The target was the carrier domain of tyrocidine synthase 3 from Brevibacillus parabrevis: APRNEWEAKLAAIWESVLGVEPIGVHDHFFELGGHSLKAMHVISLLQRSFQVDVPLKVLFESPTIAGLAPLVAAAR

The starting binder was a nanobody, numbered here sequentially rather than by an antibody scheme: DVQLVESGGGLVQAGGSLGLSCAASGTISDVLTAGWYRQAPGKQREMVATSRRRYPPLYADSAKGRFTISRDNAKNTVYLQMNSLKPEDTAVYYCNYIIKGSGGTVNEYWGQGTQVTVSS

Co-folded model of the target and the binder:
């Protein structure tokens, strides 16, 4: 389960994009049905709606909420 | 669009209780999360409690055991019951909604804030 602010926000974004609930913080984006187009959608939502600019490759390199959350928090 | 209105803040003595509420109005389709944040003078805003679909509520360590978040989905209102208040709980409290709109949008909305002051 999400343990902090950004894990909770990322879970909400991933649930919306992937159509899957619940999502664990160690669940792998691409094993949950994610692919490049959905990954781009996640990055777009972070940029447009949350004012966080994170490169797409970061999601491929850190494909769990637990791994991604500190990177997103630092990019604020 | 969506508008959030907080209420319930005020001055209370240490050990006391306050209940906060936040009503959301406007175009509200699919509420993904609703929650409470706070910002004390000179500090960054921090999450206090978050109500999520299909999960137990999430609480900051400082709030566990003392604060309870609840929602009334029919009224699009989120509540924070704060018990055993301490001077360090003094802050402006903001409600926060994350709402999925049509066309795949996901938007974050913030209230104006309500002051909570806990005197010793």

The site spanned helices and neighboring loops. The nanobody's CDR2 covered the loops: R53 and R54 formed salt bridges with target E21, while R52, Y55 and L58 gathered around target P2. In CDR1, L32 rested on target A12. CDR3 placed I98, V106 and E108 against target F50, with E108 also pairing with target K9. All structures and outcomes described here were computed, and none was measured in an experiment.

Each step made one or more replacements in the reference, meaning the best nanobody so far, and they were kept only if the variant scored above it.

Step 1 tried I98D in CDR3, which scored below the reference. Isoleucine had lain against target K9 and F50, and with aspartate the nanobody could not be placed reliably. Although aspartate could in principle pair with lysine, a charge beside the phenylalanine ring was probably a poor substitute for hydrophobic contact.

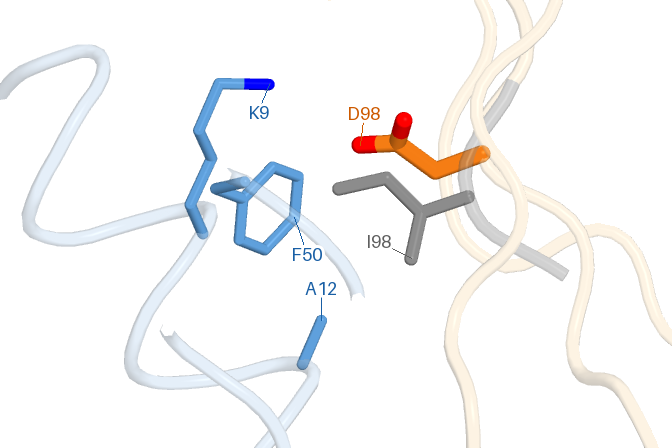
I98D beside target K9, A12 and F50, with the old side chain gray, the new one orange and target residues blue. Here and below, any dashes link polar atoms that lie close in one sampled model; the discussion ignores those that don't recur across predictions.

In step 2, Y55K in CDR2 was predicted to impair binding. Tyrosine had touched target P2, E15 and P22 and hydrogen-bonded to E15 and the I23 backbone. The variant had no dependable pose, suggesting that lysine could not reproduce this mix of flat surface and hydrogen bonds.

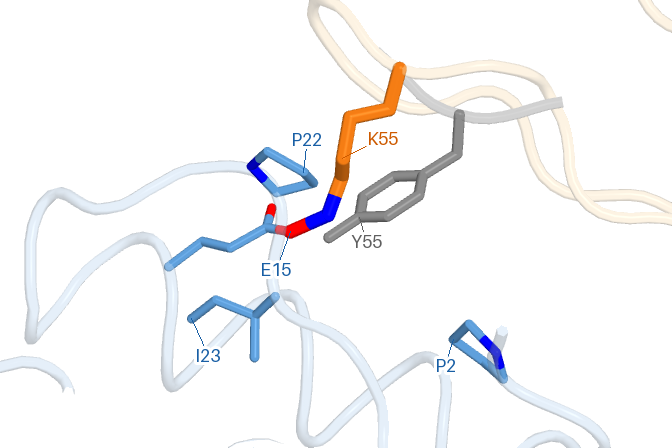
Y55K among target P2, E15, P22 and I23.

Step 3 combined I98Q, G104H and T105F in CDR3, and the calculation disfavored it. Previously, I98 had met target K9 and F50, the G104 backbone had hydrogen-bonded to target H41, and T105 had grazed target L45. The new complex was too uncertain to show which replacement mattered.

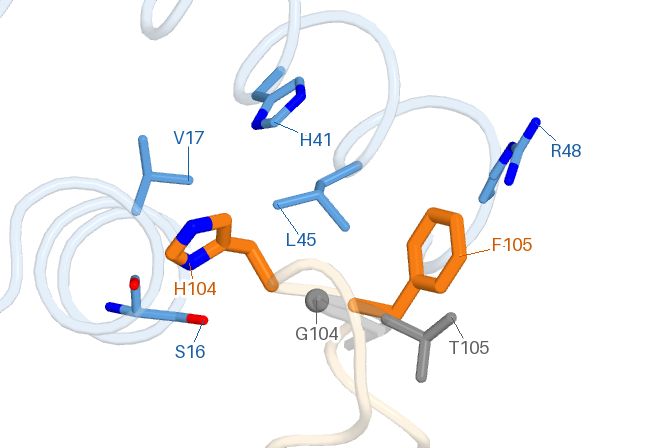
G104H and T105F near target S16, V17, H41, L45 and R48.

A34M and I98V, paired in step 4, were expected to reduce affinity. A34 in CDR1 had made no lasting target contact, while valine shortened the side chain facing target K9 and F50. No clear binding arrangement emerged, and the two effects could not be separated.

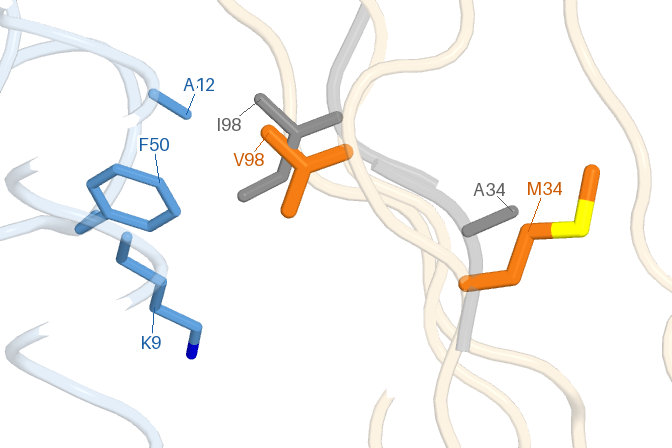
A34M and I98V with target K9, A12 and F50.

Step 5 joined Y55K to L58R and scored below the reference. Besides removing the tyrosine that bonded to target E15 and I23, it put a charge where leucine had lain along target P2, R3 and N4. Repulsion from target R3 was plausible, but there was no trustworthy pose to support it.

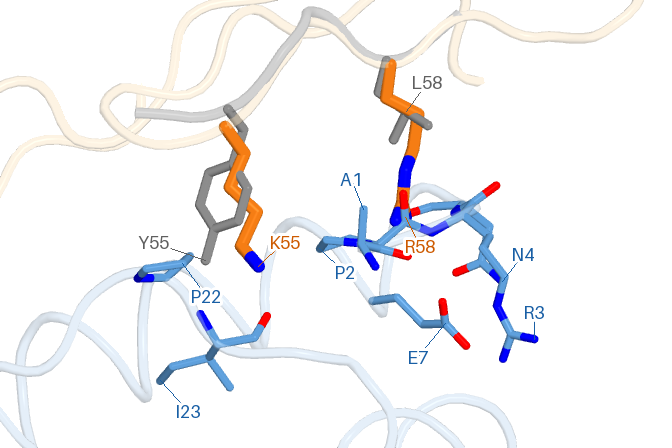
Y55K and L58R laid onto the earlier design's pose, near target P2, R3, N4, P22 and I23.

The calculation disfavored step 6, L58M with K100L. L58 had contacted target P2, R3 and N4, and K100 in CDR3 had leaned on target S16. Methionine is more flexible than leucine, and leucine less polar than lysine, but the variant's uncertain placement left the cause open.

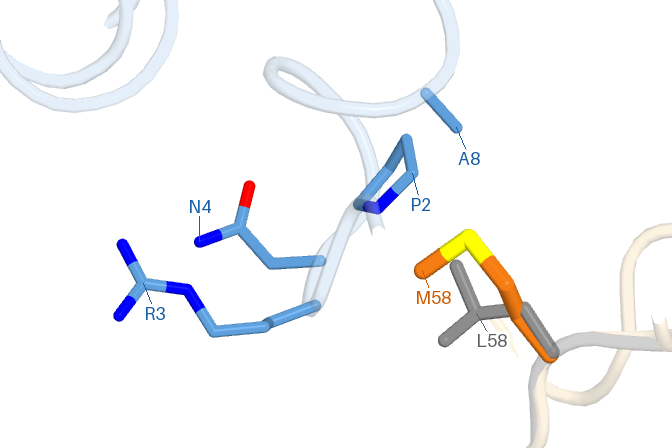
L58M laid onto the earlier design's pose, beside target P2, R3, N4 and A8.

Step 7 made the CDR1 replacement T33L, which was predicted to improve binding. Threonine had only brushed target A12, whereas leucine reached across target A8, K9 and A12. Two alanines and the hydrocarbon stem of a lysine offer a shallow nonpolar patch on the helix, which the larger side chain probably covered better. This variant became the reference.

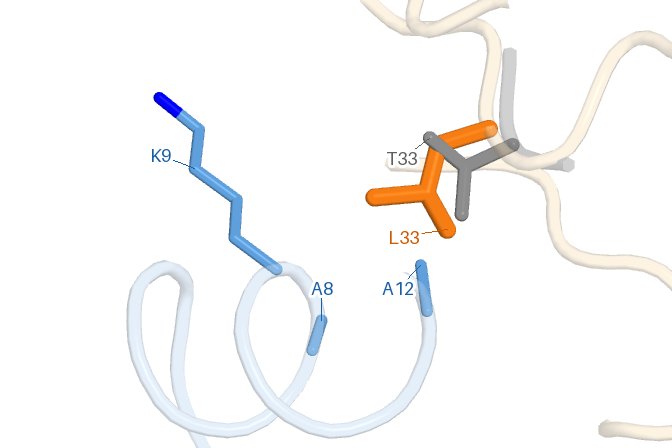
T33L against target A8, K9 and A12.

In step 8, P56S and I98V together scored above the reference, and both were kept. Neither proline nor serine at CDR2 position 56 steadily touched the target. Valine retained isoleucine's contact with target F50 but not with K9, so the contacts did not explain the gain. I98V had also appeared in step 4, with a different partner and background, leaving its own contribution unresolved.

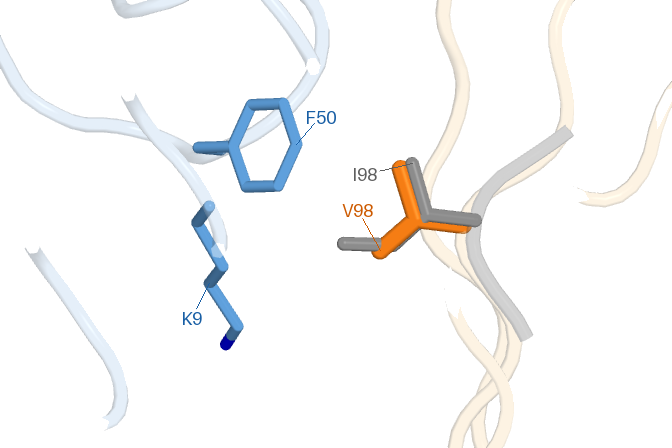
I98V beside target K9 and F50.

L33Q, in step 9, was expected to reduce affinity. Glutamine touched only target A8, giving up leucine's contacts with target K9 and A12. This single replacement supported the idea that the patch suited a hydrophobic side chain, and that length alone was not enough.

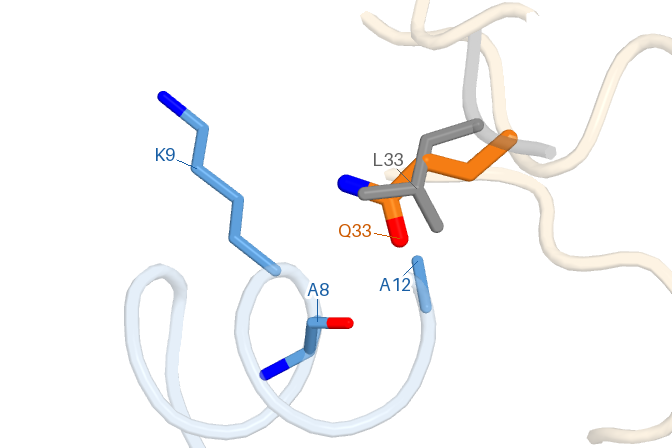
L33Q facing target A8, K9 and A12.

Step 10 introduced L58Q, N96E and T105V, and was disfavored by the calculation. E96 formed a salt bridge with target K9, which asparagine had hardly reached. However, Q58 left target R3 and N4 and only skimmed A1 and P2, while V105 lost threonine's faint contact with target L45. Target K9 also lost its contact with binder L33 and its hydrogen bond to binder Y37. Framework R45 paired with target E5 but approached the like charge of K9. The new salt bridges apparently did not repay these disruptions.

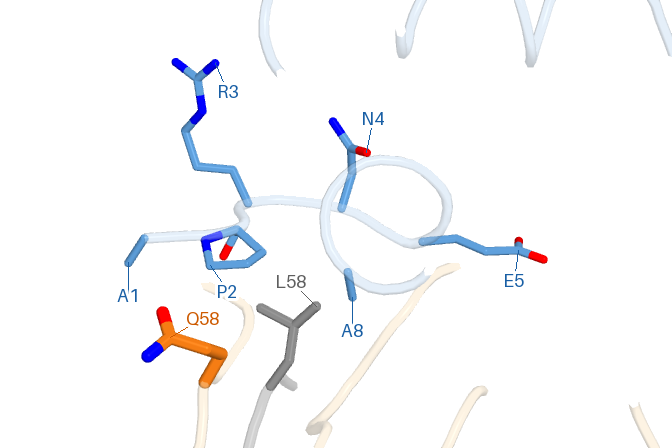
L58Q near target A1, P2, R3, N4, E5 and A8.

Step 11, V98L with G104F, was predicted to impair binding. Leucine still met target F50, and phenylalanine lay against target V17 and H41 in place of glycine's backbone hydrogen bond to H41. Elsewhere, Y55 lost its hydrogen bond to target E15, K100 left target S16, and V106 left target F50. The added bulk may have shifted the whole interface.

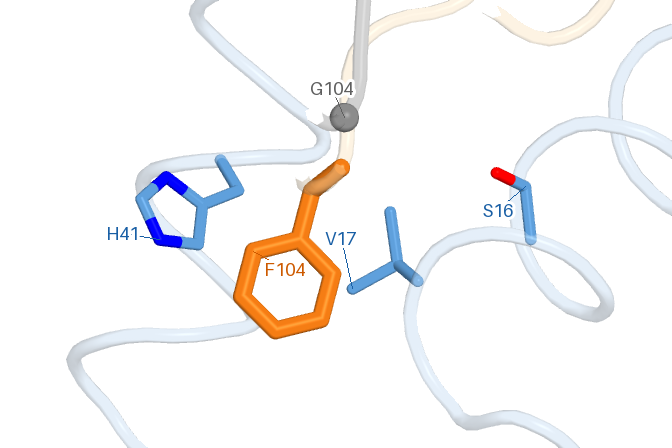
G104F beside target S16, V17 and H41.

With L33G and G104H, step 12 scored far below the reference. Glycine removed the side chain covering target A8, K9 and A12, while histidine added a ring where the backbone had bonded to target H41. No reliable complex was found. Given steps 7 and 9, losing leucine probably contributed, though histidine may have too.

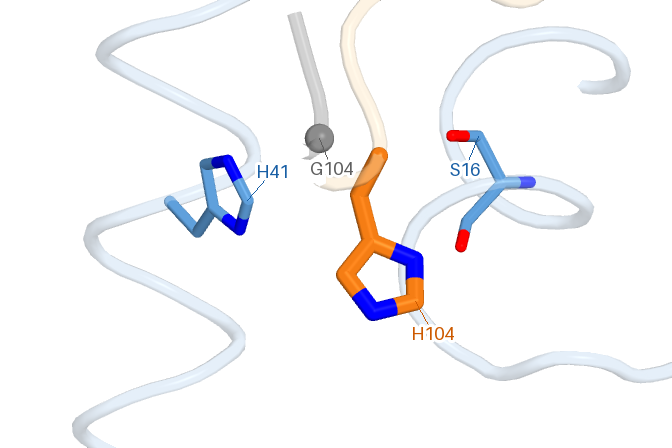
G104H near target S16 and H41.

Step 13 paired R52S with Y55R in CDR2 and was favored by the calculation. Serine gave up R52's hydrogen bond to the target P2 backbone and made no steady contact. R55 lost tyrosine's contacts with target A1 and P22, but still touched P2, bonded to the I23 backbone and turned the E15 hydrogen bond into a salt bridge. Arginine's flat, branched tip may have served both polar partners in a way lysine could not, although its effect was not isolated. Both replacements were carried forward.

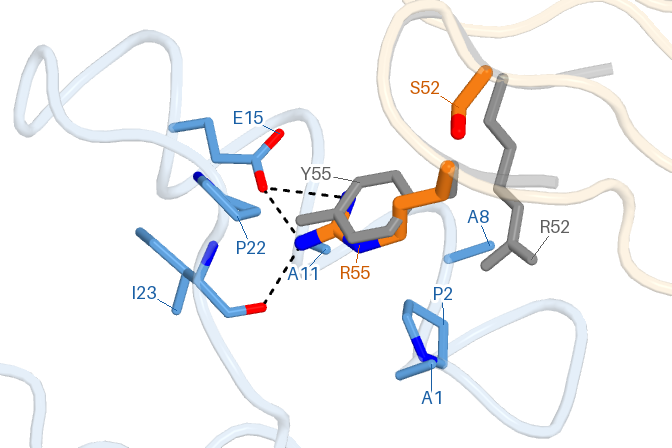
R52S and Y55R with target residues including P2, E15, P22 and I23.

L32Y, S52I and G104T, made together in step 14, were expected to enhance affinity. Y32 kept leucine's contact with target A12 and extended to S16. I52 settled against target P2 and A8, nonpolar surfaces that serine had left untouched. Where glycine had bonded only to target H41, T104 hydrogen-bonded to H41, bonded through its backbone to target S16, and touched S16 and V17. Its small, polar side chain plausibly suited this partly polar spot.

Nearby contacts shifted too: L33 left target A12, K100 left target S16, T105 took over from V106 at target L45, and Y37 gained a hydrogen bond to target E5. All three replacements entered the reference, with the credit shared.

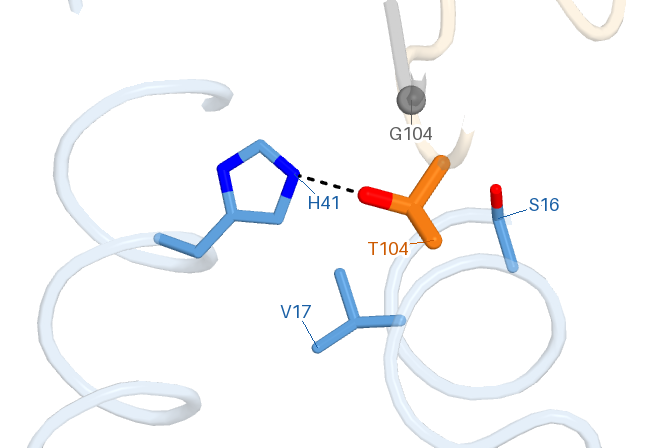
G104T against target S16, V17 and H41.

Step 15 tried R53K, R54K and E108Y, which the calculation strongly disfavored. Both lysines preserved the salt bridges to target E21. Y108 still touched target F50 but lost glutamate's salt bridge to target K9, a likely though unproven cause. In addition, binder D30 came near the like charge of target E21, and T105 and V106 parted from target L45 and F50, respectively.

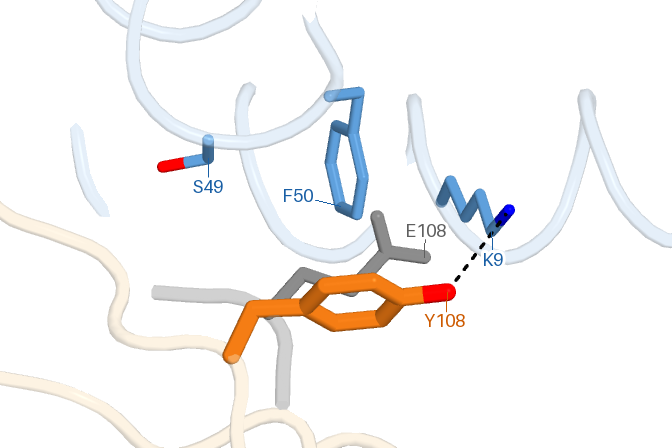
E108Y beside target K9, S49 and F50.

In step 16, Y32L, R55Y and N107S were predicted to impair binding greatly. L32 kept target A12 but lost S16. The restored Y55 touched target A1 and P2 without arginine's links to target E15 and I23, even though tyrosine had bonded to both in earlier designs. S107, like asparagine, merely grazed target S49, so the two reversions seemed the likelier cause.

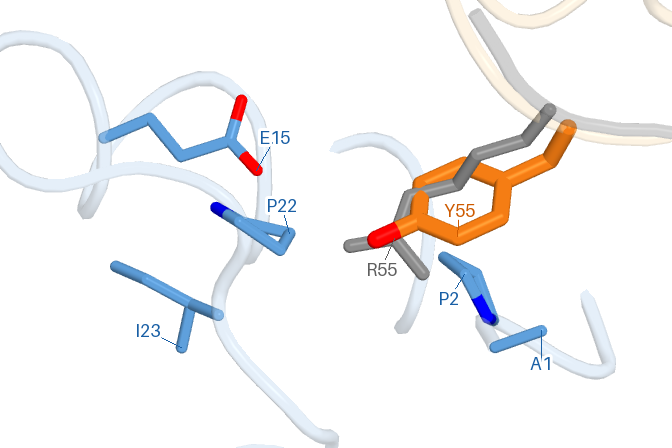
R55Y among target A1, P2, E15, P22 and I23.

The best design overall came from step 14. It differed from the start by L32Y, T33L, R52I, Y55R, P56S, I98V and G104T, scored far above it, and had a confidently predicted interface.

Its sequence was: DVQLVESGGGLVQAGGSLGLSCAASGTISDVYLAGWYRQAPGKQREMVATSIRRRSPLYADSAKGRFTISRDNAKNTVYLQMNSLKPEDTAVYYCNYVIKGSGTTVNEYWGQGTQVTVSS

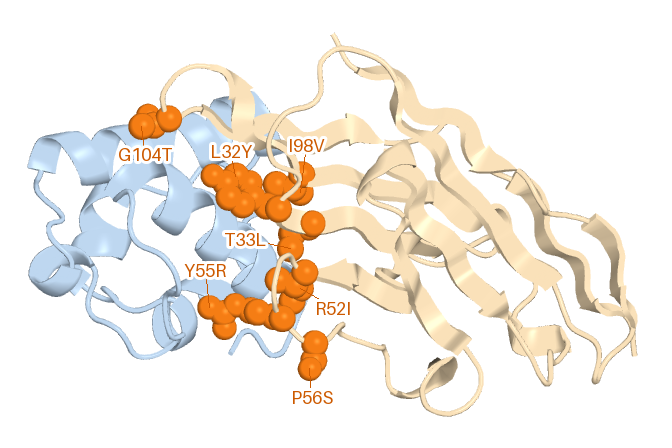
The whole final complex, with the target pale blue, the binder pale orange and side chains that differ from the start as orange spheres.

Taken together, the predictions favored a binder that combined hydrophobic cover with well-placed charges. The clearest single preference was leucine at binder position 33, over the target helix around A8 and K9. Favored combinations added tyrosine at 32 for target A12 and S16, isoleucine at 52 for target P2 and A8, valine at 98 for target F50, and threonine at 104 for target S16, V17 and H41. They retained L58 along target R3 and N4, and V106 at target S49 and F50. The target's charges were met by binder R53 and R54 at E21, R55 at E15 and E108 at K9, with framework Y37 hydrogen-bonding to target E5 and K9.

The predictions argued against glutamine at binder position 33, lysine at 55 and aspartate at 98. More tentatively, because these changes came in groups, they also disfavored glycine at 33, replacing leucine at 58, putting a ring at 104 and giving up the negative charge at 108.